The starting design is an antibody Fv modelled against the YlqD protein from Cyanobacteriota.

Target sequence: MDYVSSSLMLKRPVTVKAIVTTRWKEEVQVQLQGQIQQLDEQMQQIDMQGQRTIEEIQKKGASNPQIDNIKSQVNQKKSELLNKKNQLLQQLQQVQLLELDQEVVQAQMESFFRIEKGDNLVRKLNVEVVLRDGVVEEIRGEL

Starting design: VH: QVQLQQSGPGLVKPSGTLSLTCAVSGASVSGVFVWSWVRQSPGRGLEWIGGIAFGGSIAYSPSLKSRVTMSVDQPKNQFSLHLTSVTAADTAVYYCARRQSSRTYWGQGTLVTVSS VL: DIQLTQSPSSLSVSVGDRVTITCRASQAYSKSLAWYQQKPGKAPKLLLYAVDKLESGVPSRFSGSGSGTDFTLTISSLQPEDFATYYCQHGSLRLFFGGGTKVEIK

The predicted pose of the binder on its target:
Amino acid sequence: MDYVSSSLMLKRPVTVKAIVTTRWKEEVQVQLQGQIQQLDEQMQQIDMQGQRTIEEIQKKGASNPQIDNIKSQVNQKKSELLNKKNQLLQQLQQVQLLELDQEVVQAQMESFFRIEKGDNLVRKLNVEVVLRDGVVEEIRGEL
Amino acid sequence: QVQLQQSGPGLVKPSGTLSLTCAVSGASVSGVFVWSWVRQSPGRGLEWIGGIAFGGSIAYSPSLKSRVTMSVDQPKNQFSLHLTSVTAADTAVYYCARRQSSRTYWGQGTLVTVSS
Amino acid sequence: DIQLTQSPSSLSVSVGDRVTITCRASQAYSKSLAWYQQKPGKAPKLLLYAVDKLESGVPSRFSGSGSGTDFTLTISSLQPEDFATYYCQHGSLRLFFGGGTKVEIK
Repeated sequence: MDYVSSSLMLKRPVTVKAIVTTRWKEEVQVQLQGQIQQLDEQMQQIDMQGQRTIEEIQKKGASNPQIDNIKSQVNQKKSELLNKKNQLLQQLQQVQLLELDQEVVQAQMESFFRIEKGDNLVRKLNVEVVLRDGVVEEIRGEL
Repeated sequence: QVQLQQSGPGLVKPSGTLSLTCAVSGASVSGVFVWSWVRQSPGRGLEWIGGIAFGGSIAYSPSLKSRVTMSVDQPKNQFSLHLTSVTAADTAVYYCARRQSSRTYWGQGTLVTVSS
Repeated sequence: DIQLTQSPSSLSVSVGDRVTITCRASQAYSKSLAWYQQKPGKAPKLLLYAVDKLESGVPSRFSGSGSGTDFTLTISSLQPEDFATYYCQHGSLRLFFGGGTKVEIK
């Protein structure tokens, strides 16, 4: 007599945490500094583009109000990028101040798991994964 | 010193949308903290609504997931809560919070009443 | 989901009394357990984190202990400002709260 399996595949949330290590801090700093450098390059390109535009319209006899309008547009775009840069600098400071060996929540992922007759579904819905330098150090909860 | 300042209307009509904003000072909203919303019904306990993890990943309470949206406004250094199709059961004090490890630091709270 | 069961739900006590509040978790992995004090009309205030670590500025009469599924908040000698509701909390991204323990004047 064939037995019909009464099992289901379900999805559950999985919290991904990272242990704060010196290597983790260094890698996050490199990532954030790279983003800051990209913003600095964008601001430099905006300055160069604005200057070229001003030079071109000056050759054509542009008025002082026309030149001032371009300068205002350049300053507005740079102000937006400067605000983003200041946010990244604050993130760098927060990372520097983190205590070693504490855990930070990096993400929530979804995982598949199987349930069948006799399982406690509620107990299987609370899972965490703890990473040390990208390597799974601990899995918490009932799998 | 990190401070959380909440704003938003305290009265919402049934079937409407509850919208709250938490302004952060002294830290970046895009930092390594978890930014959370928690509510407390009058005379009842505390209920987690959702949280925003480092890197922008967002998690919601399963019971509210179909009606809730959270977002970050990085230029204004704010994060927000939107809860749609509200009923009287959504009347509560709503708190924003900053989490670091196992520590939670709370905003001042906003009483939101769902009533005609 | 993790359920946190606080006991008792309320206490009637006097200034100077030793107060003990318990929090039982439905699952054993609670290194993130925290305790909060809440007064009427106010937001919860962090007292203890990581089971037994005292938050800066919190008086030393507050202490925490426990492991596994059973956790305790103790006030060694209750003061007038300690009449409040106390909550335990577990979790990192998803948060789970106890039902609260109201500490009232006898």

Binder residues carry the prefix H: for the heavy chain or L: for the light chain, and target residues have none. Numbering runs sequentially along each chain rather than following an antibody scheme. All structures and outcomes here come from computed predictions, not measurements.

CDR-H1 lies along the target's helix from Gln87 to Gln94, while CDR-H2 and CDR-L3 rest on the strand from Val105 to Gln108. The light chain also reaches Lys17, Arg123, Asn126 and Glu128. Each variant is compared with its parent, the best design up to that point.

## Variant 1: H:Phe54

Should we worry that tryptophan in place of H:Phe54 might wreck binding? No, the prediction is that it enhances it.

This CDR-H2 phenylalanine only brushes Gln91, Val105 and Gln106. Tryptophan packs against the helical residues Trp24 and Val28, so its larger ring probably reaches a hydrophobic patch that the smaller one misses. H:Ser28 also gains packing with Gln87 and Gln91 and a hydrogen bond to Gln91. This variant becomes the parent.

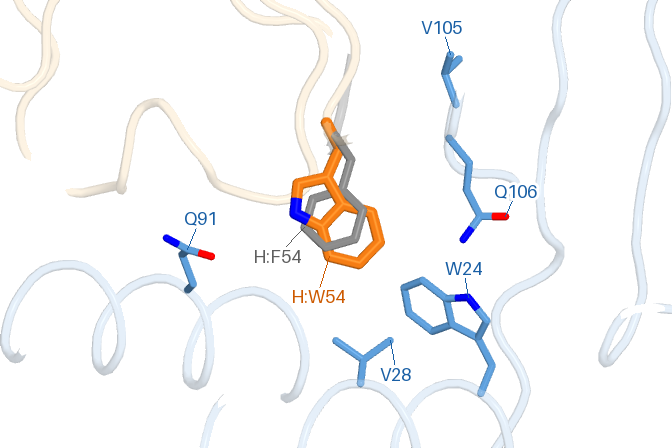
Tryptophan in place of H:Phe54, with the old side chain gray, the new one orange, and target residues Trp24, Val28, Gln91, Val105 and Gln106 blue. In every panel, a dashed line is a polar contact in that particular model; the description keeps to bonds found in a majority of the models.

## Variant 2: H:Ala59 and L:Ser92

Suppose we put proline in place of H:Ala59 and asparagine in place of L:Ser92. What would happen to binding? It would probably weaken sharply.

In the parent, the CDR-H2 alanine grazes Gln108, and the CDR-L3 serine packs against Lys17 and hydrogen-bonds to Glu128. The variant has no reliable pose, and this pairing alone cannot tell us which swap is responsible. The parent stays.

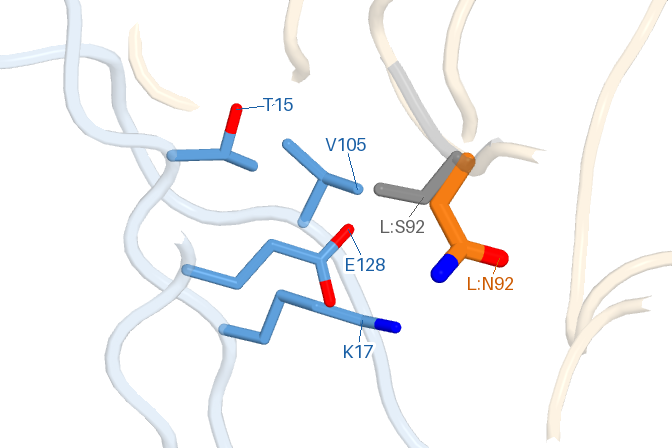
Asparagine in place of L:Ser92, laid onto the parent's pose near Thr15, Lys17, Val105 and Glu128.

## Variant 3: H:Ala59

Does proline in place of H:Ala59, on its own, improve binding, or is it a liability? It is predicted to be a severe liability.

Again no dependable pose emerges, so proline is enough to account for the previous result, and the asparagine's effect remains unknown. Losing a faint touch on Gln108 explains little. More plausibly, proline's rigid ring and missing backbone NH distort this end of CDR-H2. The alanine stays.

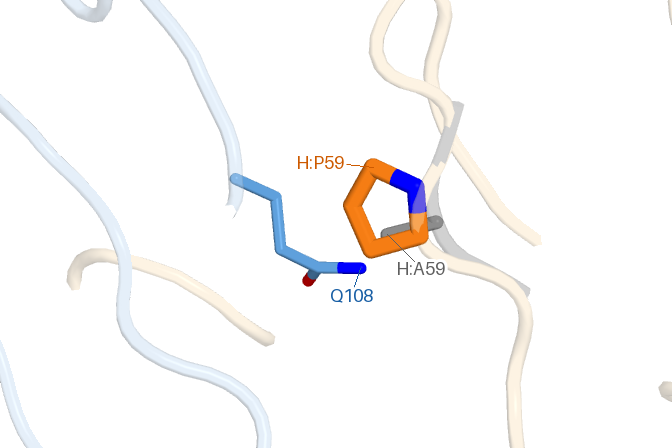
Proline in place of H:Ala59, laid onto the parent's pose beside Gln108.

## Variant 4: H:Ser57

What is threonine in place of H:Ser57 likely to do to binding? It is expected to diminish it greatly.

This CDR-H2 serine nestles against Ala107 and Gln108 and hydrogen-bonds to the Gln108 backbone. Threonine keeps the hydroxyl, yet the variant cannot be placed with confidence. Its extra methyl may crowd the strand or turn the hydroxyl away. The serine is kept.

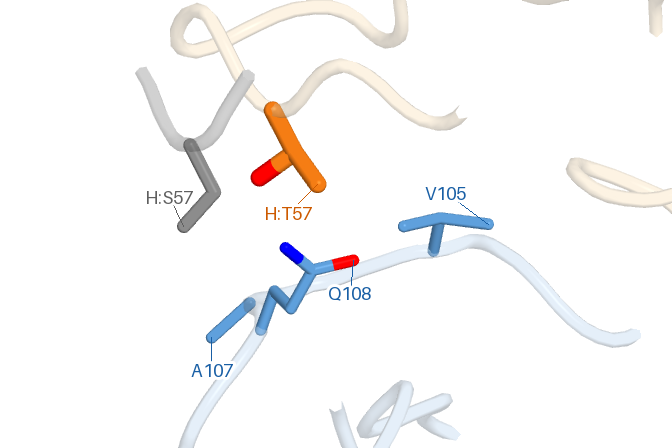
Threonine in place of H:Ser57, with Val105, Ala107 and Gln108.

## Variant 5: L:Phe96

Is there reason to fear that tyrosine in place of L:Phe96 might harm binding? Yes, binding is predicted to worsen.

In the parent, this CDR-L3 ring only skims Asn126, whereas tyrosine hydrogen-bonds to it. L:Gln27 gains a hydrogen bond to Asn126, L:Arg94 gains one to Gln108, and H:Gln74 packs against Gln87. However, H:Ser28 loses its packing and hydrogen bond with Gln91. That loss may outweigh the gains, though the contacts do not settle it. The swap is dropped.

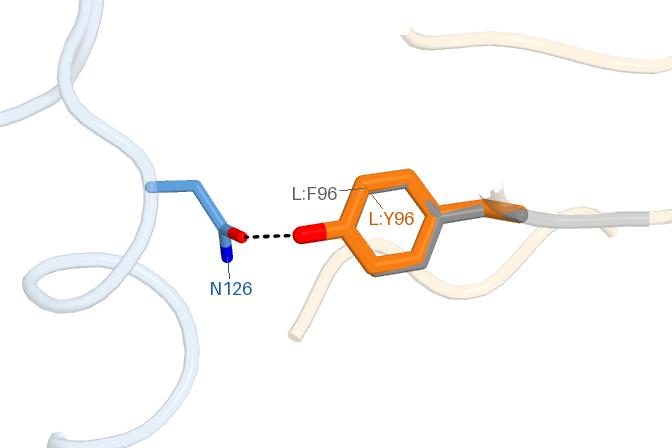
Tyrosine in place of L:Phe96, beside Asn126.

## Variant 6: L:Arg94

If tyrosine were introduced in place of L:Arg94, how would binding respond? It would probably become much weaker.

The CDR-L3 arginine makes only glancing contact with Pro13, yet tyrosine leaves no trustworthy pose. So light a contact does not explain the result. Perhaps the loop needs the arginine's charge or flexibility. The parent stands.

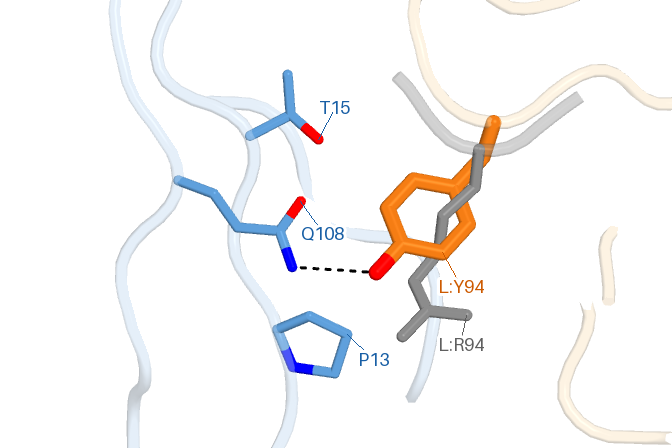
Tyrosine in place of L:Arg94, with Pro13, Thr15 and Gln108.

## Variant 7: H:Ser101

Is lysine in place of H:Ser101 a help to binding or a liability? It is a major liability in the prediction.

The CDR-H3 serine sits just within reach of Glu103. Lysine could in principle pair with that acid, but no convincing pose appears. The long side chain may simply not fit, whatever its charge. The serine remains.

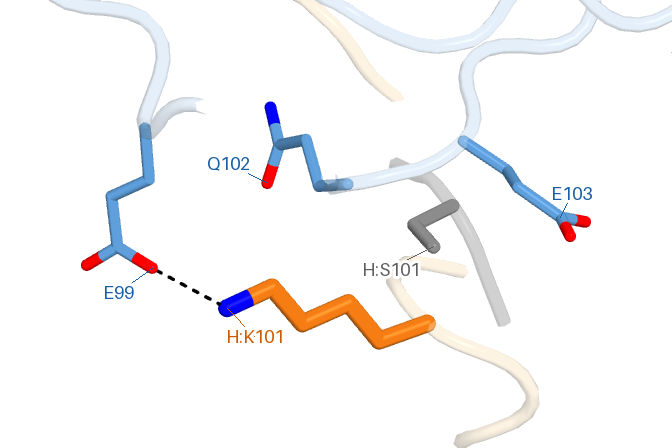
Lysine in place of H:Ser101, with the target's Glu99, Gln102 and Glu103.

## Variant 8: H:Arg99

What should we expect glutamine in place of H:Arg99 to do to binding? It is likely to enhance it.

Neither residue makes steady contact with the target from this CDR-H3 position. Nearby, though, H:Ser101 gains a hydrogen bond to the Glu103 backbone. The benefit seems indirect, with a shorter, neutral side chain perhaps letting the loop settle against the strand. This variant is the new parent.

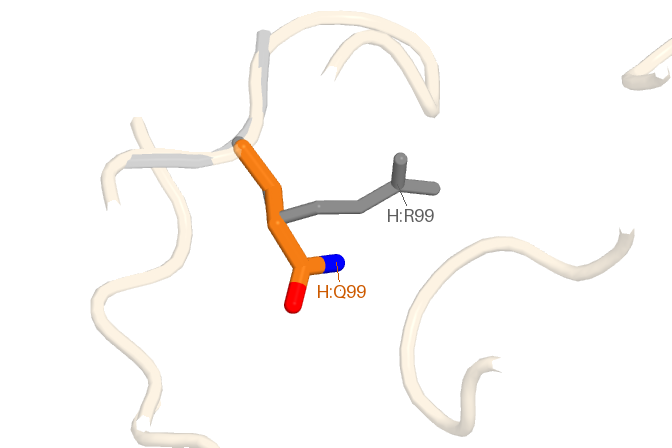
Glutamine in place of H:Arg99, with no target residue close enough to draw.

## Variant 9: H:Gly31

Should we be concerned that glutamate in place of H:Gly31 might spoil binding? Yes, binding is predicted to worsen drastically.

This CDR-H1 glycine lightly touches Gln91 and Gln94, and with glutamate the complex has no reliable pose. There may be no room for a side chain against the helix, or the loop may need a bend that glycine makes easily. The glycine is kept.

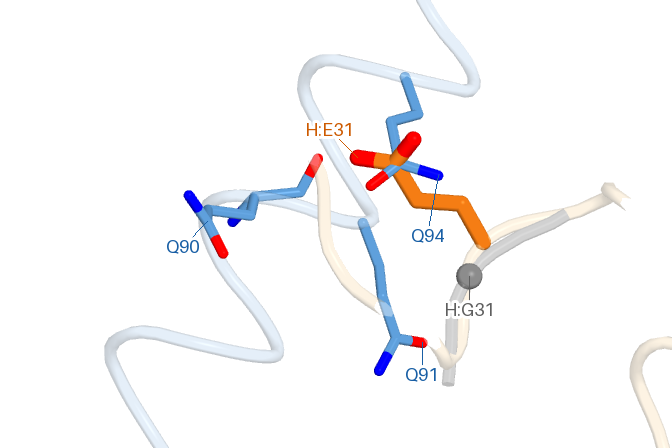
Glutamate in place of H:Gly31, laid onto the parent's pose near Gln90, Gln91 and Gln94.

## Variant 10: H:Arg103

Suppose leucine stood in place of H:Arg103. What would become of binding? It would probably weaken a great deal.

The CDR-H3 arginine just grazes Gln102, and leucine yields no dependable pose. The contacts offer little explanation, though a hydrophobic side chain may be poorly suited to these polar surroundings. The parent is unchanged.

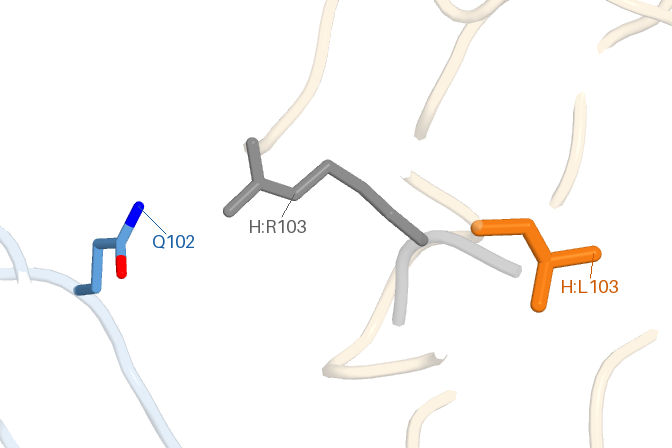
Leucine in place of H:Arg103, near Gln102.

## Variant 11: H:Arg103

Does asparagine in place of H:Arg103 improve binding or hinder it? It is predicted to hinder it.

Asparagine loses the light touch on Gln102 and makes no steady target contact, but it costs less than leucine. Together, the two variants suggest that polarity helps here and that arginine's length or charge adds something more. The arginine stays.

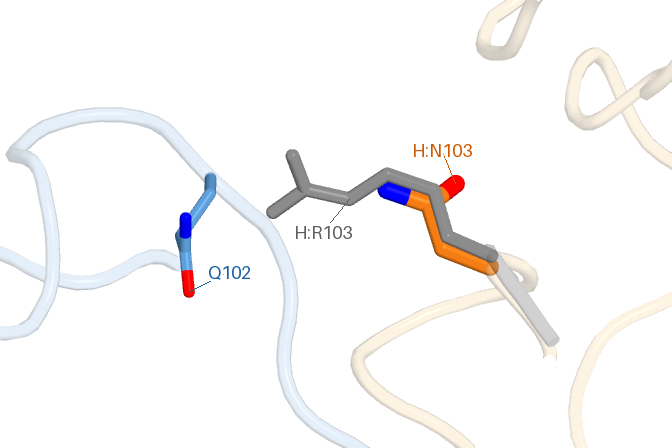
Asparagine in place of H:Arg103, near Gln102.

## Variant 12: H:Phe33 and H:Ser101

What are tryptophan in place of H:Phe33 and leucine in place of H:Ser101 likely to do to binding? Together they are expected to diminish it severely.

The CDR-H1 phenylalanine packs against Gln94. The serine packs against Gln102 and hydrogen-bonds to both it and the Glu103 backbone. The variant has no credible pose. Both swaps add bulk, and leucine also removes a hydroxyl, but neither can be singled out. Both are discarded.

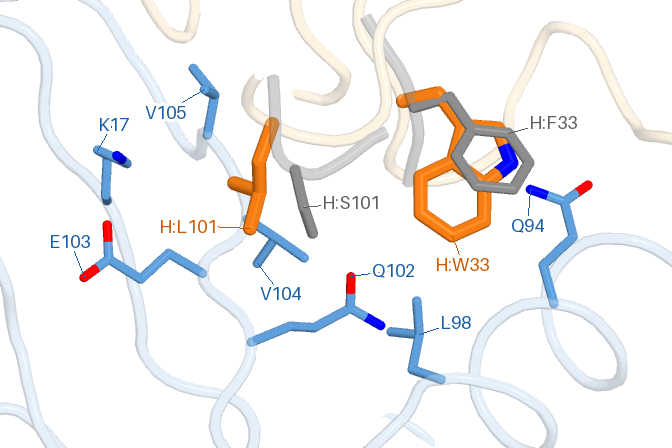
Tryptophan in place of H:Phe33 and leucine in place of H:Ser101, laid onto the parent's pose near Gln94, Leu98, Gln102 and Glu103.

## Variant 13: L:Val51 and L:Ser92

Should we worry that alanine in place of L:Val51 and aspartate in place of L:Ser92 might damage binding? No, the pair is predicted to enhance it.

The CDR-L2 position has no steady target contact before or after. Aspartate keeps the serine's packing against Lys17 and trades the Glu128 hydrogen bond for a salt bridge to Lys17. There are possible costs: it sits near the like-charged Glu103 and Glu128, L:Lys31 comes close to Arg140, and H:Ser101 stops packing against Gln102. The salt bridge plausibly offsets these, but neither swap is tested alone. Both carry forward.

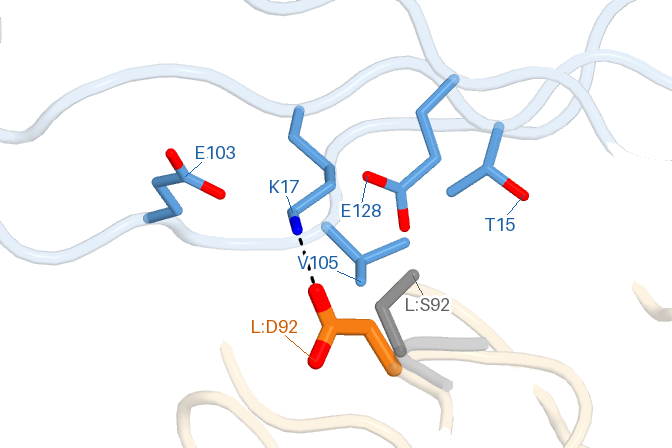
Aspartate in place of L:Ser92, with Thr15, Lys17, Glu103, Val105 and Glu128.

## Variant 14: H:Gly26 and H:Ala53

Suppose we introduce asparagine in place of H:Gly26 and tyrosine in place of H:Ala53. How would binding change? It would probably weaken substantially.

In CDR-H1, asparagine only brushes Gln90, as glycine does. In CDR-H2, alanine grazes Val105, while tyrosine packs along Val105, Gln106 and Ala107 and hydrogen-bonds to the Gln108 backbone. H:Ser30 gains hydrogen bonding with Gln91, and H:Arg103 forms a salt bridge with Glu99.

Against that, packing is lost between H:Ser28 and Gln87, H:Val32 and Val104, and H:Ser57 and Ala107. The new ring may displace its neighbours, or losing glycine may strain CDR-H1, and the two effects cannot be separated. The parent stays.

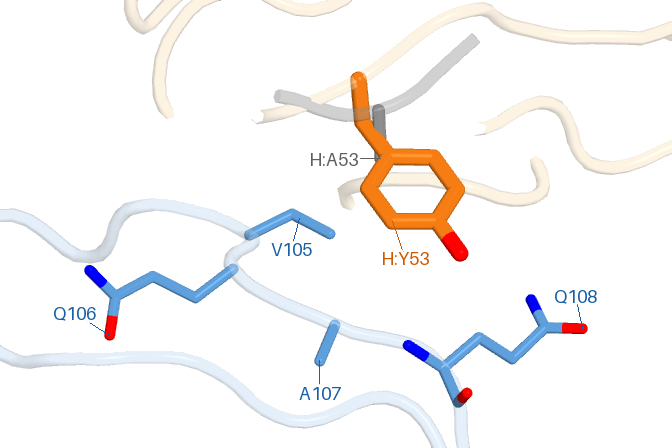
Tyrosine in place of H:Ala53, with Val105, Gln106, Ala107 and Gln108.

## What this target wants

The best design is variant 13, which carries H:Trp54, H:Gln99, L:Ala51 and L:Asp92. Its predicted binding is far better than the starting design's, with moderate confidence in the modelled interface.

Final design: VH: QVQLQQSGPGLVKPSGTLSLTCAVSGASVSGVFVWSWVRQSPGRGLEWIGGIAWGGSIAYSPSLKSRVTMSVDQPKNQFSLHLTSVTAADTAVYYCARQQSSRTYWGQGTLVTVSS VL: DIQLTQSPSSLSVSVGDRVTITCRASQAYSKSLAWYQQKPGKAPKLLLYAADKLESGVPSRFSGSGSGTDFTLTISSLQPEDFATYYCQHGDLRLFFGGGTKVEIK

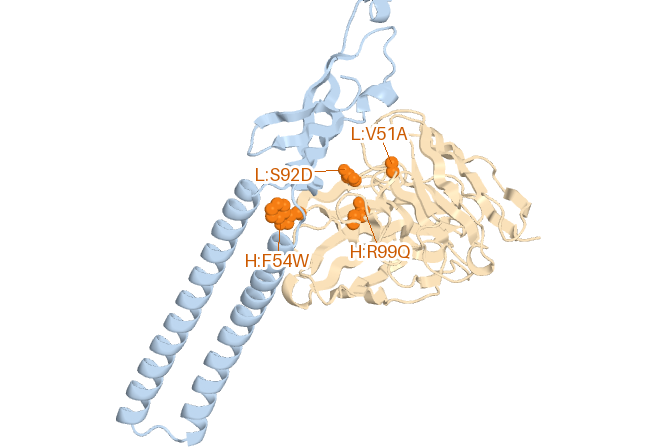
The final complex, with the target pale blue, the binder pale orange and the side chains that differ from the start as orange spheres.

The predictions favor a large aromatic, H:Trp54, against Trp24 and Val28. Further hydrophobic packing comes from H:Val32 on Leu98 and Val104, H:Phe33 on Gln94, and H:Val34 and L:Leu93 on Val105. Small hydroxyl side chains suit the close polar contacts: H:Ser28 at Gln87 and Gln91, H:Ser57 at the Gln108 backbone, and H:Ser101 at Gln102 and Glu103, apparently helped by the neutral H:Gln99.

On the light chain, L:Gln27 and L:Tyr29 cover Arg123 and the stretch from Asn126 to Glu128. An acid facing Lys17, L:Asp92, is favored in combination with L:Ala51.

The predictions argue against proline in place of H:Ala59, tyrosine in place of L:Phe96, and added bulk at H:Gly31, H:Ser57 or H:Ser101. They also favor keeping L:Arg94 and H:Arg103, however lightly these touch the target. New contacts deserve caution when they come at the expense of existing ones.